User: How can a nanobody grip a helical surface where exposed aromatic and aliphatic side chains lie among lysines and serines? The target is a Veillonella mobilization protein, possibly just one domain.

Target: MKVDSKSKRLNLRLTEDEIQFIESQANMCEMSVSEYIRRCSLNTEKIVIVDPKRLIAFLLGNIYQALSNNTALTKDDKKVISSELTKVVDTLNKTIMELK

Starting nanobody: QVQLQESGGGLVQAGGSLRLSCAASGSIELSIRVGWYRQAPGKQRELVAAIDFFDALEYANSVKGRFTISRDNAANTVYLQMNSLKPEDTAVYYCNVFGFANRYELKDYWGQGTQVTVSS

Predicted starting complex, target first:
Amino acid sequence: MKVDSKSKRLNLRLTEDEIQFIESQANMCEMSVSEYIRRCSLNTEKIVIVDPKRLIAFLLGNIYQALSNNTALTKDDKKVISSELTKVVDTLNKTIMELK
Amino acid sequence: QVQLQESGGGLVQAGGSLRLSCAASGSIELSIRVGWYRQAPGKQRELVAAIDFFDALEYANSVKGRFTISRDNAANTVYLQMNSLKPEDTAVYYCNVFGFANRYELKDYWGQGTQVTVSS
């Protein structure tokens, strides 16, 4: 029985922006930078296994940013929307904590 | 990493007033929700008052009309004005900040608590 193991090393020089981007992508996929680079480089499809908690946080951040930038909604409209969004967040947080 | 320090608790006669303060070590302006919880002996911790990202307010039914939450984002401080205090308001009061620790993580931050005791 042959056992394939990772026995070789590849060294890369990256700019600050490049390493920050790669680290962010690897973190979103809940994998190491090395594993992320390896999967992307070897042309493997569907390597992204998104952590639901991290995805939820990212999407919520986008929603709050969009509300902050919106100029068509009144301040009172934003309050109503954020009140309902807070209820959704509370429910999601409780559900995620129960799933462990 | 946000650290929270409560102050303003103490002993007060029924009908009296107290003002609680919660100082945060970092910005609270972009928090999803900041607020106050309380826990009486033998009971579960319960929400007292909260302010969300766009200043929507929430109060427990038992404190509506008596308590007022506010915040000063420049001072990174949340306040709870407690008027017409009753013995049943006796509890440890905790400051809570709920928000983003980073782009990919939500986190609750809690203070150590401050005791409020209302004598009859």

Expert: It has to cover the greasy patches without stranding polar groups away from water. The structures and binding effects described here are all predicted, not measured. Numbering runs sequentially along each chain, without an antibody scheme.

User: What does F to Q at position 53, in CDR2, do?

Expert: Predicted affinity increases, and this variant becomes the current lead. Binder F53 rests against target Y64, which Q53 only grazes, while binder F54 now reaches that tyrosine. Binder D52 loses some contact with target S82 and S83, so the contacts don't clearly explain the gain.

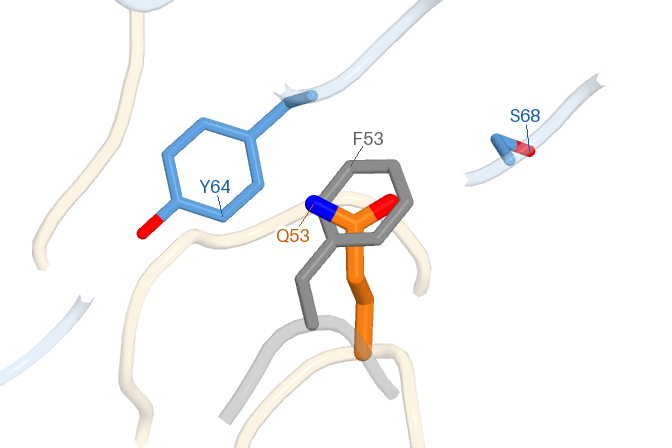
F to Q at position 53 near target Y64 and S68, with the old side chain gray, the new orange and target residues blue. Only one of the repeated predictions is pictured each time, with dashes for its possible hydrogen bonds; only those that persist from model to model count as bonds in the text.

User: And Y to P at position 104, in CDR3?

Expert: The swap is predicted to weaken binding greatly. Binder Y104 lies against target M28, R54 and F58, whereas the variant has no reliable placement. Proline probably sacrifices that packing and may distort the loop.

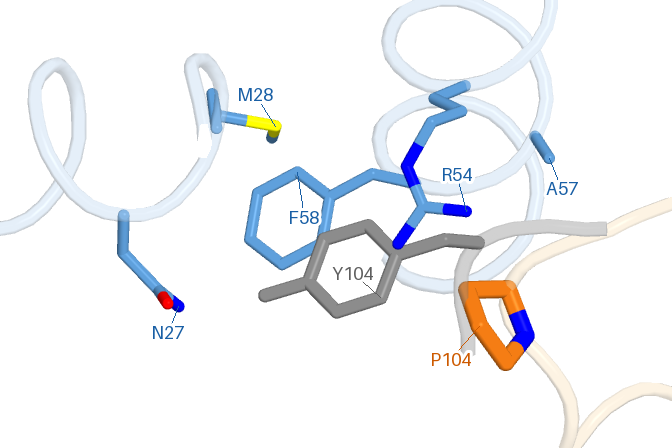
Y to P at position 104, overlaid on the earlier pose near target M28, R54 and F58.

User: What about I to Y at position 32, in CDR1, with F to N at position 54?

Expert: This is a much poorer predicted binder. In the current lead, I32 touches target Y64, and F54 sits among target Y64, L67, S68, K78 and S82. The variant's pose is uncertain, and either swap could be responsible.

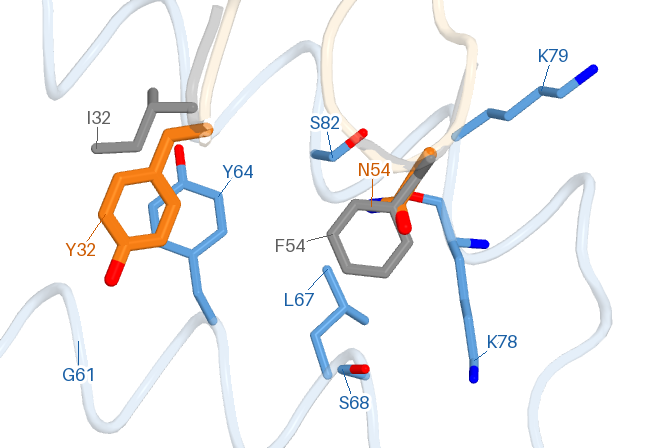
I to Y at position 32 and F to N at position 54, overlaid on the earlier pose near target Y64 and L67.

User: F to M at position 100 with E to I at position 105, both in CDR3?

Expert: Predicted affinity decreases sharply. Binder F100 covers target A57, L60, G61 and Y64, while E105 just brushes A57. No dependable pose emerges; perhaps a flat ring suits the helix surface around glycine better than flexible methionine.

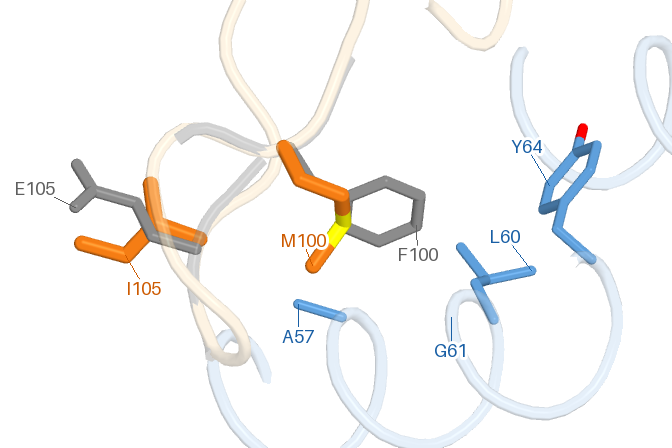
F to M at position 100 and E to I at position 105, overlaid on the earlier pose near target A57 and G61.

User: How does F to W at position 54 fare with E to D at position 105?

Expert: Predicted affinity is far lower. Binder W54 keeps phenylalanine's partners, and D105 gains a salt bridge to target R54, so the contacts don't account for the drop.

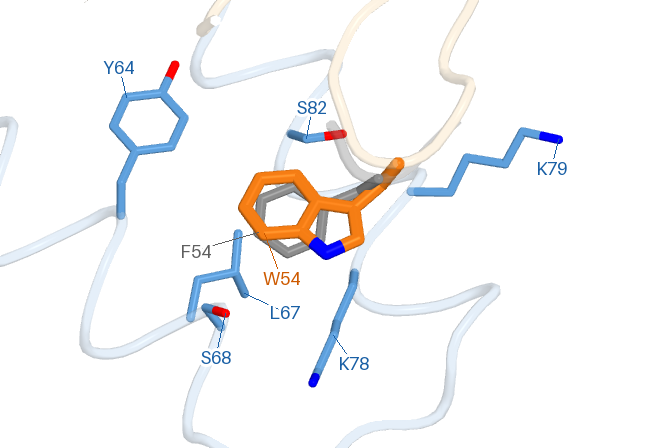
F to W at position 54 near target L67, S68 and K78.

User: D to Y at position 52, in CDR2, with R to Y at position 103, in CDR3?

Expert: The pair is predicted to be very harmful. Binder D52 hydrogen-bonds to target S82, and R103 leans on target F58. The variant cannot be placed reliably, possibly because one of the rings doesn't fit.

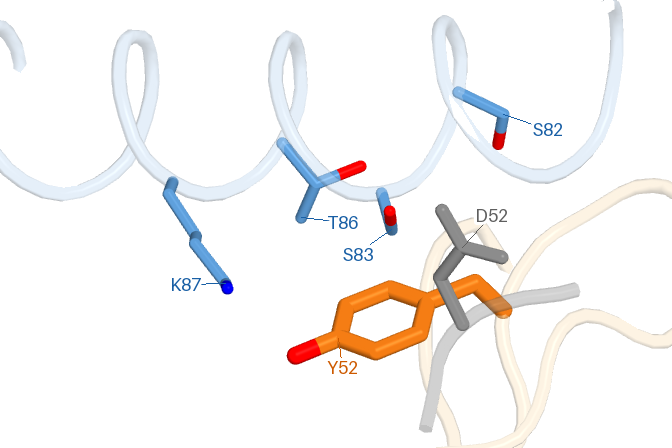
D to Y at position 52 near target S82, S83 and T86.

User: And D to N at position 52 with F to L at position 54?

Expert: This trial gives a far poorer predicted binder. Binder N52 retains the hydrogen bond to target S82, but L54 lacks phenylalanine's contacts with target Y64 and K78. Binder F100 also leaves Y64 as Q53 settles against it. Reduced aromatic packing is a plausible cause.

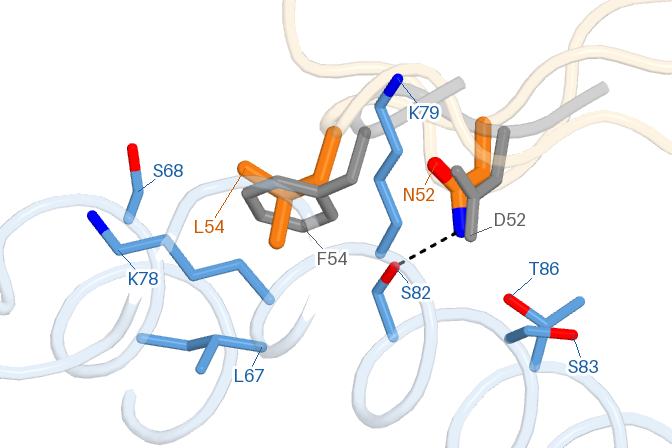
D to N at position 52 and F to L at position 54 near target L67 and S82.

User: What about D to L at position 52 with Q to R at position 53?

Expert: Together they are predicted to strengthen binding, and both enter the current lead. Binder L52 trades the hydrogen bond to target S82 for packing against S83 and T86. Binder R53 lies along target Y64, and its backbone hydrogen-bonds to S82. These gains apparently outweigh binder F54 losing contact with Y64 and S82.

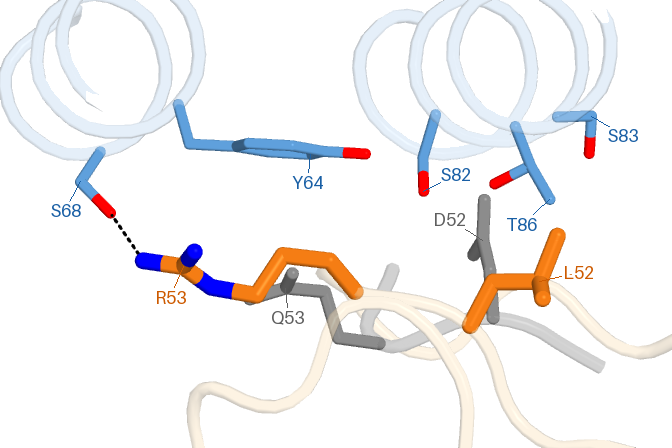
D to L at position 52 and Q to R at position 53 near target Y64, S82 and T86.

User: R to T at position 33, in CDR1, with L to H at position 52?

Expert: Predicted affinity decreases. Binder R33's salt bridge to target D90 disappears, and T33 merely skims target T86. Binder H52 keeps T86 but loses target S83. Either loss may matter, even though binder F54 regains target Y64.

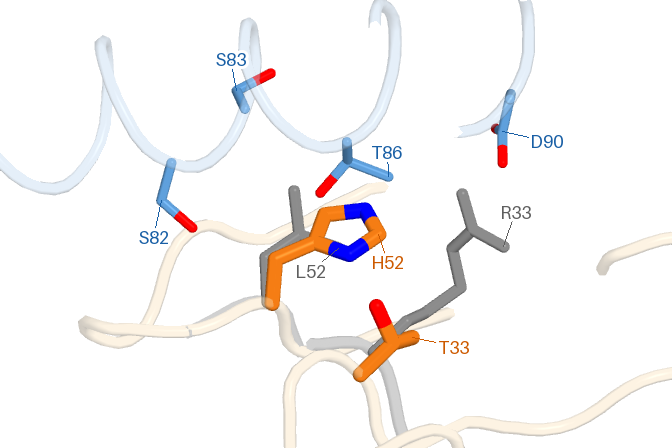
R to T at position 33 and L to H at position 52 near target T86 and D90.

User: F to Q at position 54 with L to R at position 106, in CDR3?

Expert: Binding is predicted to weaken severely. The current lead's F54 contacts target L67, S68 and K78, and its L106 contacts target A57. Both swaps put polar groups where hydrophobic ones pack, which may explain why no convincing pose appears.

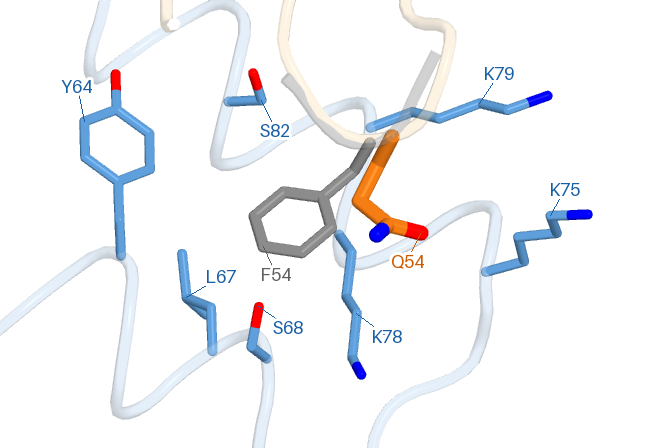
F to Q at position 54, overlaid on the earlier pose near target L67, S68 and K78.

User: What does R to G at position 103 do?

Expert: It makes a poorer predicted binder. Glycine gives up arginine's contact with target F58, and binder Y104 loses target R54 and F58. A long side chain here may help hold the neighboring tyrosine in place.

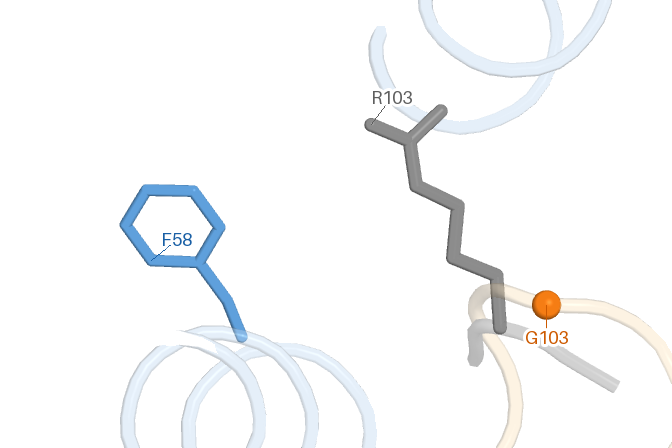
R to G at position 103 near target F58.

User: F to L at position 98 with D to N at position 108, both in CDR3?

Expert: Predicted affinity is higher, so the current lead takes both swaps. Binder L98 only grazes target V89, where phenylalanine packs, and L99. Binder N108 meets target K100, whereas D108 has no steady partner. Binder L106 also gains target M97, and framework W110 hydrogen-bonds to K100's backbone. The pair may let the nanobody settle against the end of the target chain.

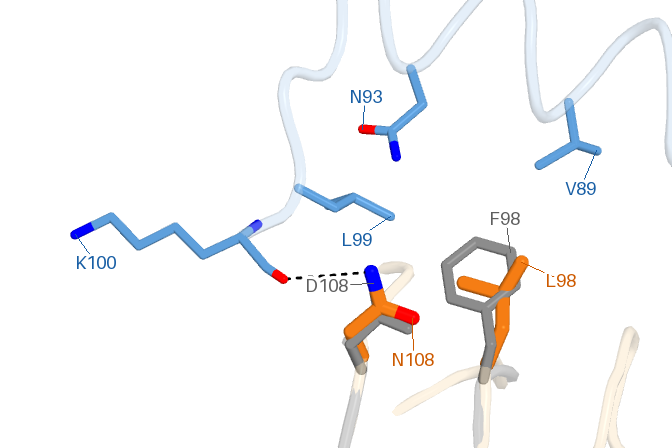
F to L at position 98 and D to N at position 108 near target V89 and K100.

User: L to P at position 52 with F to L at position 54?

Expert: This trial is predicted to be very harmful. Binder L52 packs against target S83 and T86, and F54 against target L67, S68 and K78, but the variant has no trustworthy pose. Proline may bend CDR2, or leucine may underfill the ring's site.

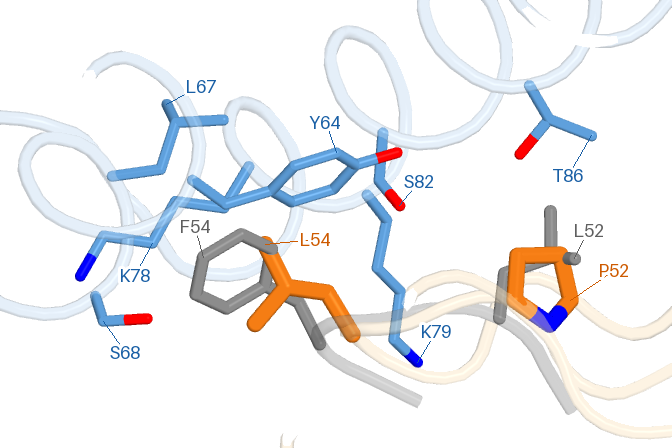
L to P at position 52 and F to L at position 54, overlaid on the earlier pose near target L67 and T86.

User: F to Y at position 54 with D to Y at position 55?

Expert: Predicted affinity decreases steeply. Binder Y54 stays in the site and adds a hydrogen bond to target S68's backbone. However, binder D55's salt bridge to target K75 vanishes, and Y55 hardly reaches target K79. The lost charge pair may contribute, though neither swap is tested alone.

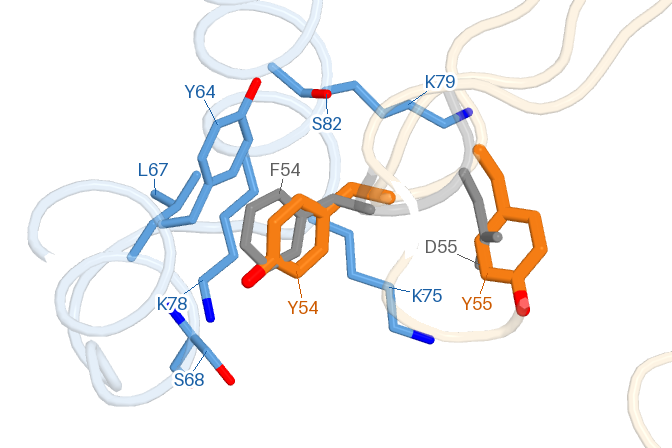
F to Y at position 54 and D to Y at position 55 near target S68 and K75.

User: R to I at position 53 with Y to S at position 104?

Expert: The result is a much poorer predicted binder, with no settled pose. The swaps remove the arginine lying on target Y64 and the ring covering target M28, R54 and F58, plausibly loosening both loops.

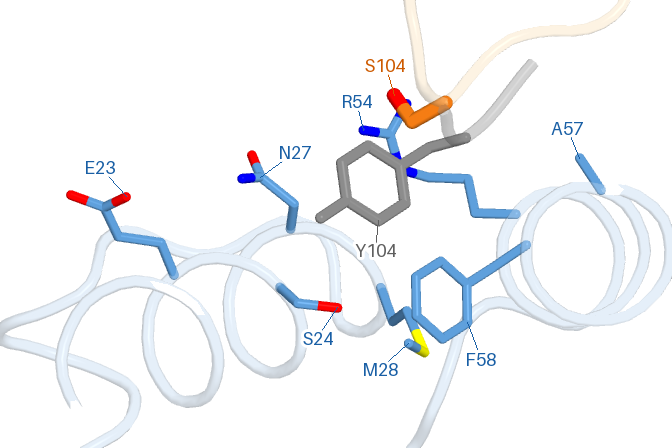
Y to S at position 104, overlaid on the earlier pose near target M28, R54 and F58.

User: And R to K at position 103?

Expert: The swap is predicted to be harmless, with no clear gain, so the current lead keeps arginine. Binder K103 only brushes target A57 and F58, suggesting that arginine's closer packing on F58 is dispensable if a long, positive side chain remains.

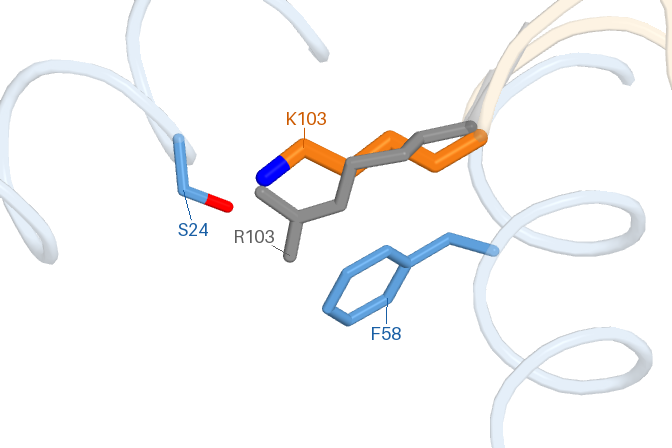
R to K at position 103 near target S24 and F58.

User: What about I to W at position 32?

Expert: Predicted affinity is much lower. Binder W32 keeps target Y64, adds L60 and L85, and hydrogen-bonds to T86. Yet binder F100, L106 and W110 lose their respective contacts with target Y64, M97 and K100. The bulky ring seems to gain its contacts at their expense.

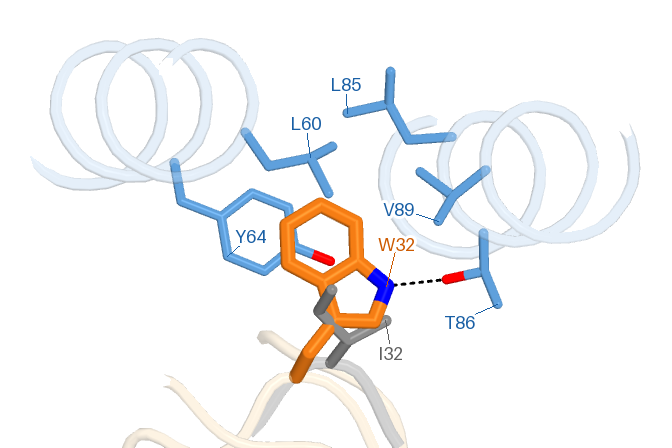
I to W at position 32 near target L60, Y64, L85 and T86.

User: Which design is best overall?

Expert: The current lead, carrying L52, R53, L98 and N108, is a far better predicted binder than the start, with a confidently modelled interface.

Final nanobody: QVQLQESGGGLVQAGGSLRLSCAASGSIELSIRVGWYRQAPGKQRELVAAILRFDALEYANSVKGRFTISRDNAANTVYLQMNSLKPEDTAVYYCNVLGFANRYELKNYWGQGTQVTVSS

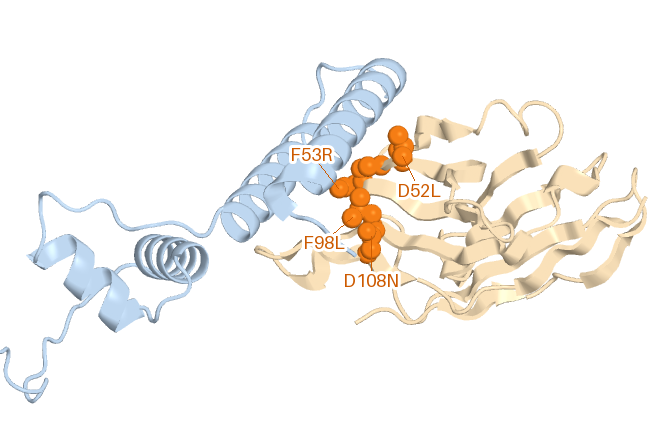
The final complex, with the target pale blue, the binder pale orange and side chains that differ from the start as orange spheres.

User: What does this target want from a binder?

Expert: The predictions favor three aromatic anchors on the binder: F54 against target L67, S68 and K78; F100 over target A57, L60, G61 and Y64; and Y104 against target M28, R54 and F58. Every replacement fares badly, though F54 and F100 only ever change alongside another residue.

Around them, the predictions favor binder R33 and D55 pairing with target D90 and K75, aliphatic I32 and L106, and arginine or lysine at position 103. Aliphatic L52 with long, positive R53 is predicted to help as a pair, as is smaller L98 with neutral N108. The changes to avoid are proline in the contact loops, glycine at position 103 and large rings at position 32, where extra contacts can come at the cost of existing ones.